# A nanobody against an ArnR1-like winged helix-turn-helix domain

An aspartate at the end of a strand marks this site on the ArnR1-like winged helix-turn-helix domain-containing protein of a Candidatus Bathyarchaeota archaeon. An arginine and a valine precede it, and nearby helices offer nonpolar side chains.

Target sequence: MVDGLAGKRRGRIEIMMDILDRASKGMNKTDIGYGANLNLNMVNGYLPLLMKRGLIVRVDGETGDIFRITQKGRKVLKNYREIEKIT

Starting nanobody: QVQLVETGGGLVQAGGSLRLSCVASGGISSIASMGWFRQAPGKERDFVAGIIIIDGSPYYQDSVKGRFTISRDNAKNTVYLQMNSLKPEDTAVYYCKARPNPVDVNVKPKDVWGRGTLVTVSS

Predicted starting complex, target first:
């Protein structure tokens, strides 16, 4: 990815990694949307994909359902961050 | 039909330790997470700790981090809550909960609850 592109939208992988980053702390759907700068329709599209791939799980939180990253998801996020550092 | 039975509750002095066990039996389906909740007299039932079943990843309410440890023995279908450095405010009925994997991510799964086990921490 080339730096300096004004107005560039995030790619699908970048969005997925932003969601995984939020899920590292355990967040409900609404807070994932705010934290990853996504509307609810986008969140509803990405969460099933990430769950099907075993990267996140829906679990109990303090005030309701939250989404938490799995070990597989943490490995994916770690690898993404390492690649990002060298680009 | 899945049933959960908690054991290990009792009376303990502040600073002491207890280990709770939750045994799952019956028609165990794919379970996404198991965990512990507690309810003190006159209060709502609060989340304490959970464990993601597929990979064993634990997570905790902040007030118990460093004092409580959740773990699982897959061979025994048992989840444990090791409670160290107990405080009087930990006094509650502790409930085990299991959450099945949803077939559809848009369908809320039916959670399964145990009957609870009483933990009393005296000062």
């Amino acid at each position: 990815m080339v730096d300096g592109l004004a107005g560039k939208r995030r790619g699908r992988i970048e969005i997925m990694m932003d969601i995984l980053d939020r899920a590292s702390k355990g967040m409900n759907k609404t807070d994932i949307g705010y934290g990853a700068n996504l509307n609810l329709n986008m969140v509803n599209g990405y969460l099933p994909l990430l769950m099907k791939r075993g990267l996140i799980v829906r679990v109990d939180g303090e005030t309701g359902d939250i989404f938490r990253i799995t070990q597989k998801g943490r490995k994916v996020l770690k690898n993404y961050r390492e690649i990002e550092k060298i680009t | 039909q899945v049933q959960l039975v908690e054991t290990g509750g009792g009376l303990v002095q502040a600073g002491g330790s207890l280990r709770l066990s939750c045994v799952a039996s019956g028609g165990i389906s794919s379970i996404a997470s198991m965990g512990w909740f507690r309810q003190a007299p006159g209060k709502e039932r609060d989340f304490v700790a959970g464990i993601i079943i597929i990979d064993g990843s634990p997570y905790y309410q902040d007030s118990v981090k460093g004092r409580f440890t959740i773990s699982r023995d897959n061979a025994k279908n048992t989840v444990y809550l090791q409670m160290n450095s107990l405080k009087p405010e930990d006094t509650a009925v502790y409930y085990c909960k299991a959450r099945p994997n949803p077939v559809d991510v848009n369908v809320k799964p039916k959670d399964v609850w145990g009957r609870g086990t009483l933990v009393t921490v005296s000062s």

Both chains are numbered sequentially, without antibody numbering. All structures were predicted, and every verdict on binding was computed from them rather than measured.

At the start, the binder's F37, K97 and R99 gathered around that aspartate, target D60. Binder D55 met target T70 and Q71, while binder V105 rested against the helix carrying P48 and M51. Every edit below was made in the binder, on the working design, meaning the best one up to that point.

## CDR3 along the strand and helix

The first mutant combined K97R and R99N in CDR3 and was, by the model's reckoning, a weaker binder than the start. K97 had formed a salt bridge with target D60, and R99 with D60 and D65. The mutant could not be placed reliably, so neither edit could be blamed individually.

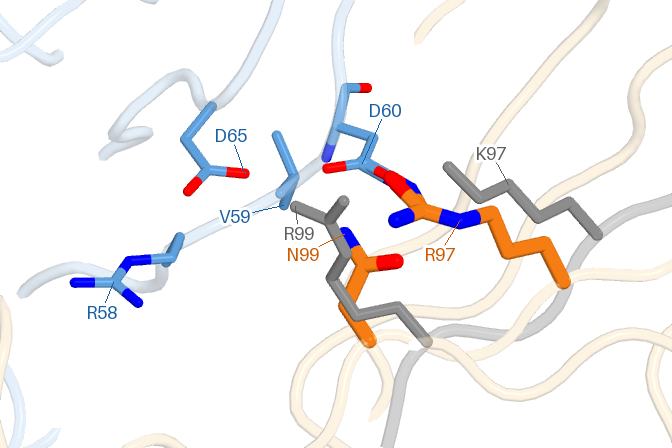
R99N and K97R beside target R58, V59, D60 and D65, with old side chains gray, new ones orange and target residues blue. Each close-up shows one of several predicted models, with close polar atoms joined by dashes; only those that persist from model to model count as bonds in the text.

Following P102T and V103Y, further along CDR3, the complex was predicted to be more stable. Neither old residue had held a steady contact. Y103 now lay against target M51 and K52, T102 only grazed M51 and R58, and the binder's D104 backbone gained a hydrogen bond to R58. An aromatic ring suits methionine and the lysine stem, though the edits were not separated. This became the working design.

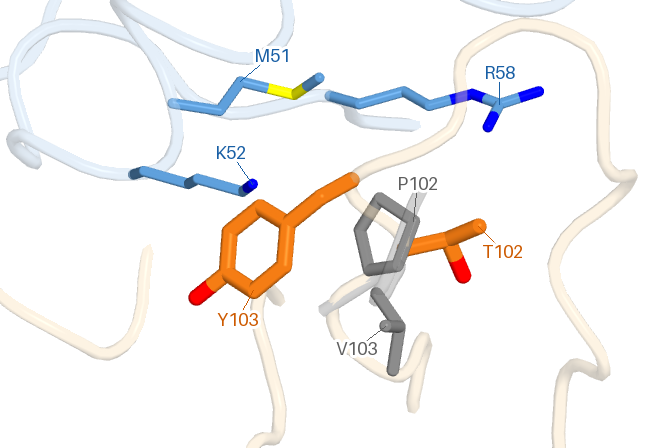
V103Y and P102T near target M51, K52 and R58, with the old binder laid onto the new pose.

D55G in CDR2 with R99P in CDR3 had a strongly detrimental effect on predicted affinity, and no dependable pose emerged. Glycine removed the side chain that hydrogen-bonded to the target's Q71 backbone. Proline removed the salt bridges to D60 and D65 and would also constrain the loop.

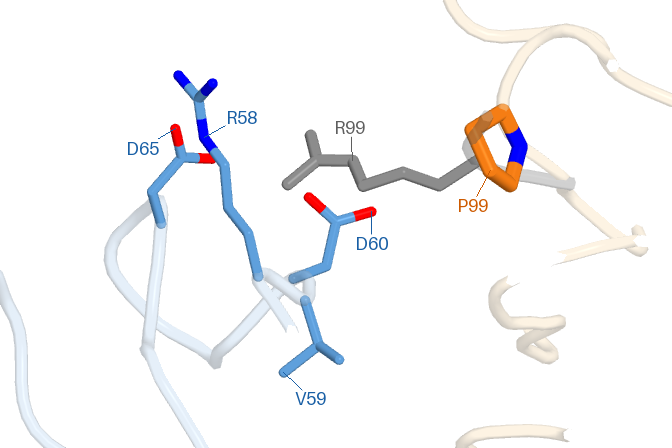
R99P near target R58, V59, D60 and D65, with the mutant laid onto the earlier design's pose.

## Around target V59 and D60

The CDR2 mutant Y59Q was modelled to bind about as well as the working design, and was not kept. The tyrosine had leaned on target V59 and R68. Glutamine retained R68 and traded V59 for a hydrogen bond to the D60 backbone, apparently an even exchange.

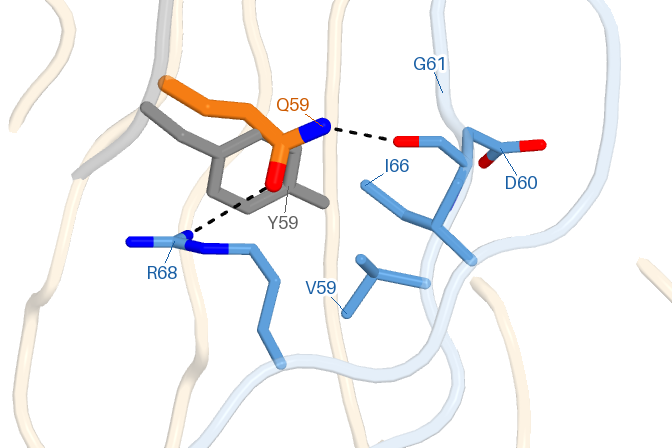
Y59Q among target V59, D60, G61, I66 and R68.

With A32S in CDR1 and Y59R in CDR2, the computed complex was less stable. Position 32 stayed marginal, near target R58. Arginine, like glutamine, left V59, bonded to the D60 backbone and touched R68; it also reached I66. Its positive charge beside target R68 may have hurt, but the serine could not be excluded.

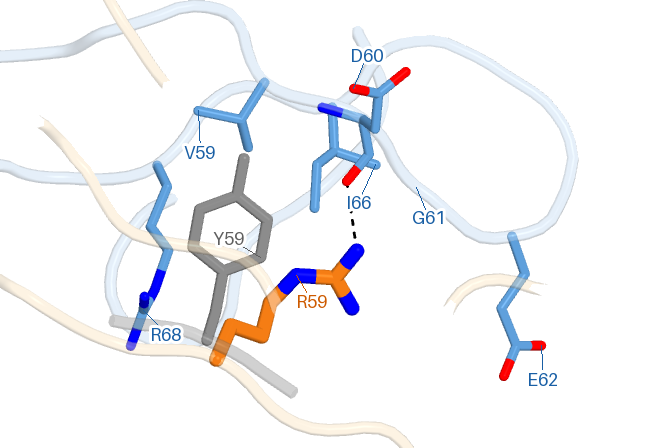
Y59R among target V59, D60, G61, E62, I66 and R68.

D111N, late in CDR3, had essentially no expected effect on affinity and was set aside. It removed a negative charge close to target D60, but the asparagine found no steady partner. Binder R99 also lost its hydrogen bond to the V59 backbone, perhaps offsetting any relief.

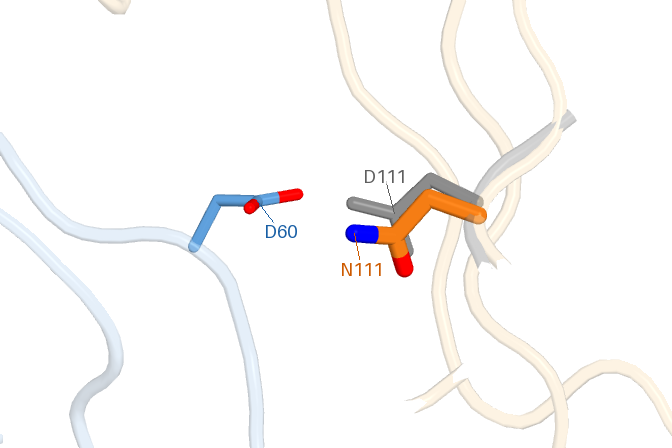
D111N near target D60.

The model judged I52V in CDR2 with P109A in CDR3 a much weaker binder. Valine still touched target V57, as isoleucine had, whereas alanine barely reached the R58 that proline had rested on. Reduced packing or a looser CDR3 might have contributed, though these modest contact changes hardly explained so large a drop.

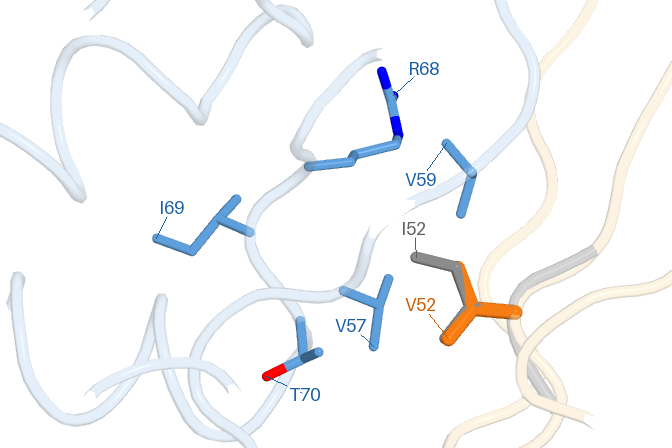
I52V beside target V57, V59, R68, I69 and T70.

After R99Y alone in CDR3, the modelled complex was less stable. Tyrosine lay along target R58, V59 and D60 and hydrogen-bonded to D65, but gave up arginine's salt bridges and its bond to the V59 backbone. The rigid ring may have fitted too poorly to repay those losses.

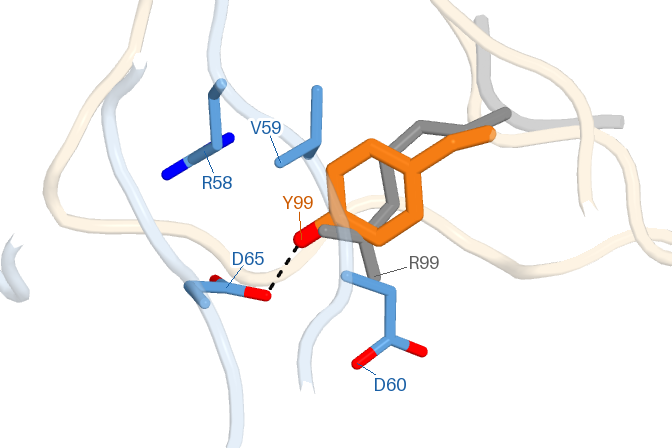
R99Y against target R58, V59, D60 and D65.

## The helical face and the Q71 edge

V105I in CDR3 left predicted affinity about unchanged and was not adopted. Valine already nestled among target K29, N44, L47, P48 and F67. Isoleucine added V43 and M51, but the binder's D104 backbone lost its bond to R58. The pocket seemed to accept a larger aliphatic group without rewarding it.

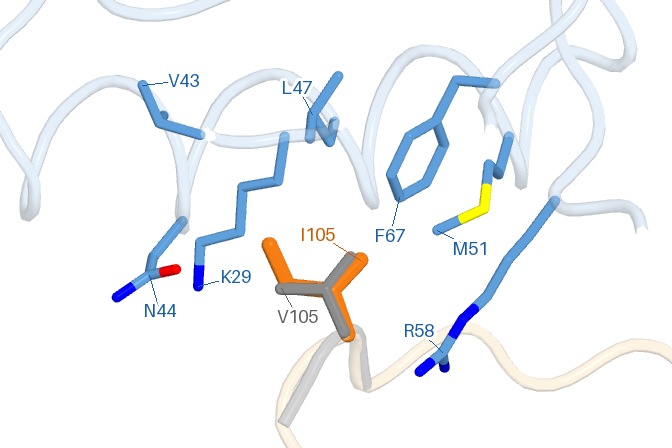
V105I among target K29, V43, N44, L47, M51, R58 and F67.

The CDR2 mutant D55N was computed to be a far weaker binder, with no trustworthy pose. The aspartate had touched target T70 and Q71 and hydrogen-bonded to the Q71 backbone. Asparagine is nearly the same size, so the charge probably mattered: Q71 begins a helix, where exposed backbone NH groups favor a carboxylate.

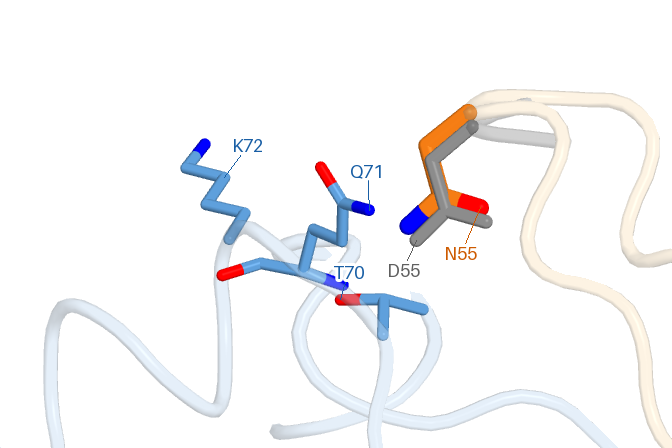
D55N near target T70, Q71 and K72.

Following A32E in CDR1 and Y103R in CDR3, predicted stability fell. Glutamate made firmer contact with target V57 than alanine had. Arginine kept the tyrosine's contact with K52 but lost M51. Exchanging a ring for a positive charge beside lysine plausibly cost something, although the glutamate might also have been responsible.

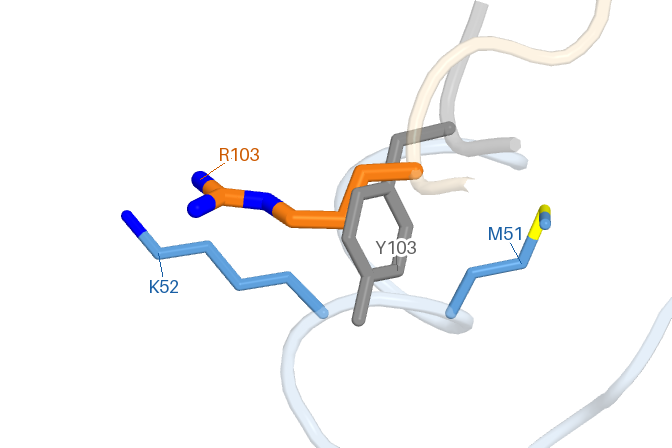
Y103R beside target M51 and K52.

The effect of T102P with N106F, both in CDR3, was modelled as detrimental. The restored proline skimmed target M51 and R58 just as threonine had. Phenylalanine gave up the asparagine's hydrogen bond to K29 and settled against N44, a polar partner for so nonpolar a ring. Either edit could have caused the decline.

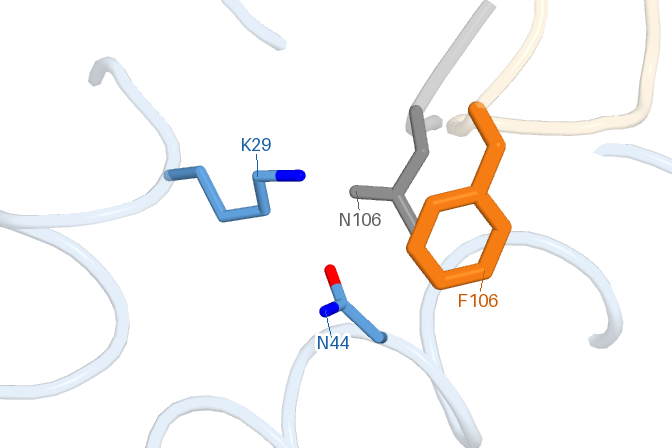
N106F near target K29 and N44.

N106R alone gave a stronger binder by the model's estimate. Arginine also exchanged the bond to target K29 for contact with N44, so that bond was dispensable, and the binder's T102 backbone gained a hydrogen bond to R58. A flexible, polar side chain may have suited this surface and let the loop settle. N106R joined the working design.

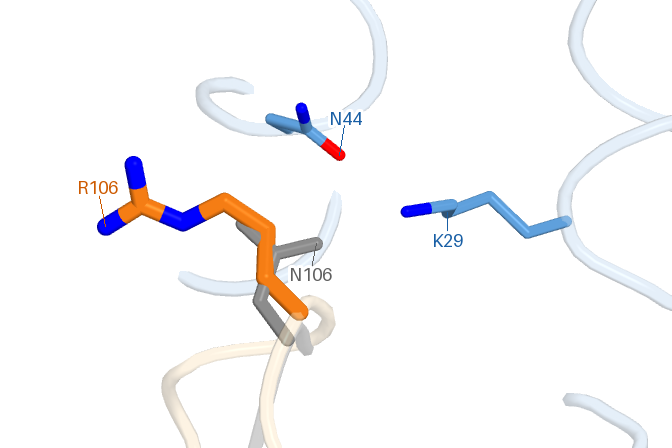
N106R near target K29 and N44.

## The central strand and its flanks

With R99L and D104N in CDR3, the predicted complex was about equally stable, and the pair was not retained. Leucine covered target R58, V59 and D60 without salt bridges, while position 104 kept its backbone bond to R58. Nonpolar packing and the removal of a positive charge near R58 may have compensated for the lost ion pairs.

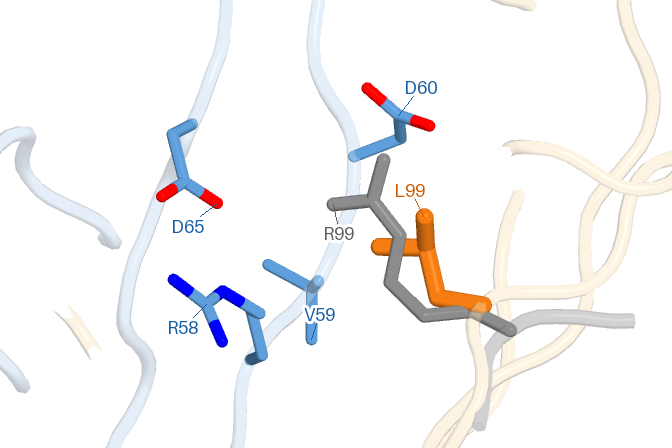
R99L against target R58, V59, D60 and D65.

D55N in CDR2 with T102Q in CDR3 sharply reduced expected affinity. Glutamine preserved the backbone bond from position 102 to target R58, but asparagine lost the bond to Q71 and only brushed T70 and Q71. Given its earlier result alone, D55N was the likelier cause.

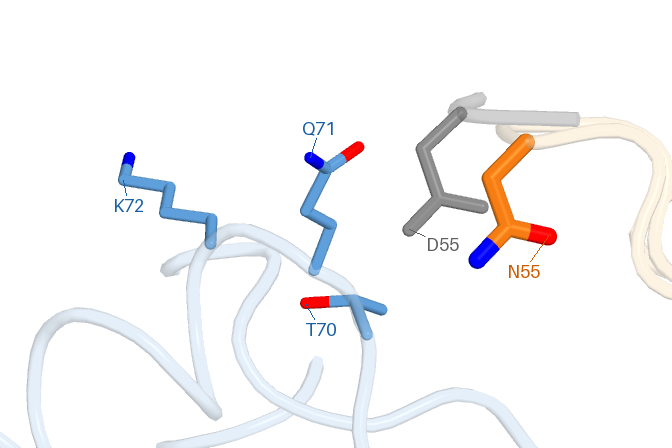
D55N beside target T70, Q71 and K72.

S57G in CDR2 produced a weaker binder in the model. Serine had only just reached target Q71, and glycine held no steady contact. Binder D55 rearranged its hydrogen bonds around Q71 and K72, and binder T102 lost its bond to R58. Serine may therefore have helped by steadying the loop.

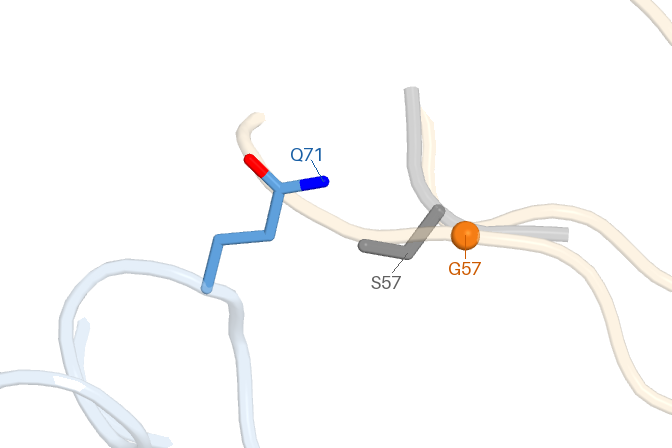
S57G near target Q71.

Following R99L and P100L in CDR3, the complex was computed to be more stable. Leucine 99 again gave up the salt bridges and lay on target V59 and D60, while position 100 had no steady contact before or after. Binder S33 gained a hydrogen bond to the R58 backbone, and binder D111 no longer crowded D60. Since R99L had been neutral alongside D104N, releasing the proline may have helped the loop fit, but P100L was never tried alone. Both edits entered the working design.

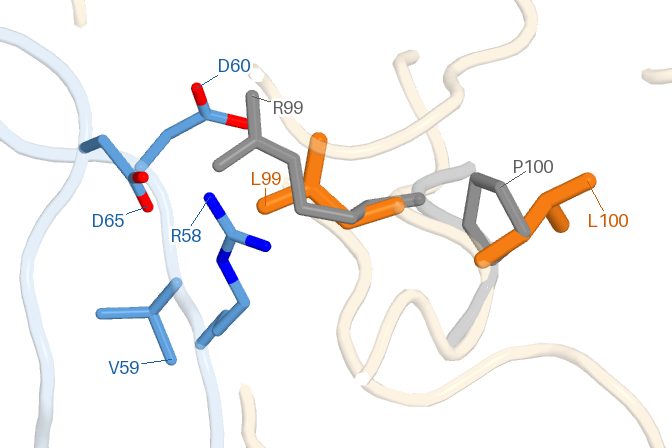
R99L and P100L near target R58, V59, D60 and D65.

The predicted effect of L99E with T102A, both in CDR3, was severely detrimental, and the mutant had no reliable pose. Leucine had covered target V59 and D60, and the threonine's backbone had bonded to R58. Glutamate would bring negative charge toward D60 and D65, a plausible cause, though alanine's share remained unknown.

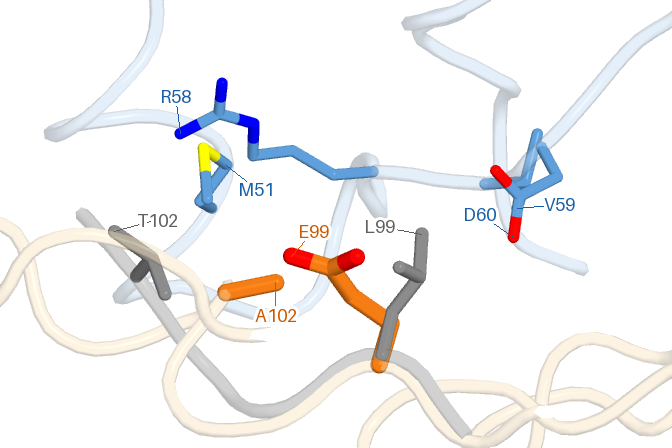
L99E and T102A near target M51, R58, V59 and D60, with the mutant laid onto the earlier design's pose.

## What the target wants

The best design carried R99L, P100L, P102T, V103Y and N106R. It was predicted to bind far better than the start, with a confidently modelled interface.

Final nanobody: QVQLVETGGGLVQAGGSLRLSCVASGGISSIASMGWFRQAPGKERDFVAGIIIIDGSPYYQDSVKGRFTISRDNAKNTVYLQMNSLKPEDTAVYYCKALLNTYDVRVKPKDVWGRGTLVTVSS

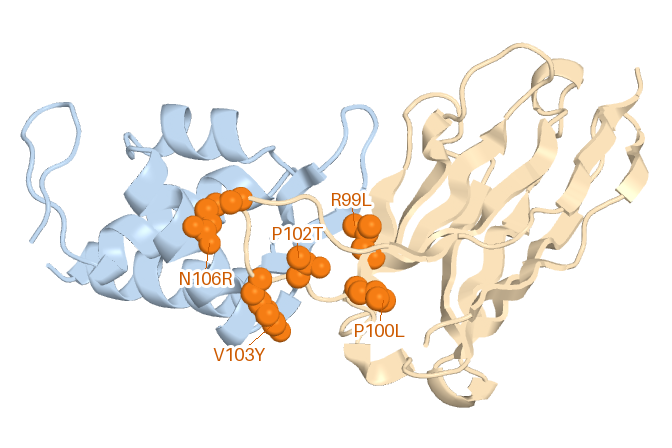
The whole final complex, with the target pale blue, the binder pale orange and side chains that differ from the start as orange spheres.

The predictions favor an aspartate at binder position 55 against the target's Q71 backbone, with serine nearby at 57. Around target V59 and D60, they favor leucine at 99, best when paired with leucine at 100; K97, F37 and F47 remained around D60, though none was tested alone. Target R58 drew backbone hydrogen bonds from binder 102, 104 and 107, suggesting that CDR3 shape matters there.

On the helices, the predictions favor tyrosine at binder 103 over target M51 and K52, valine or isoleucine at 105 in the pocket by L47 and F67, and arginine at 106 against N44. Binder 59 tolerated glutamine, and 111 asparagine.

They argue against neutralizing D55, or placing glycine at 57 or tyrosine at 99. Paired edits also cast doubt on glutamate at 99, arginine at 59 or 103, and shrinking I52 and P109 together.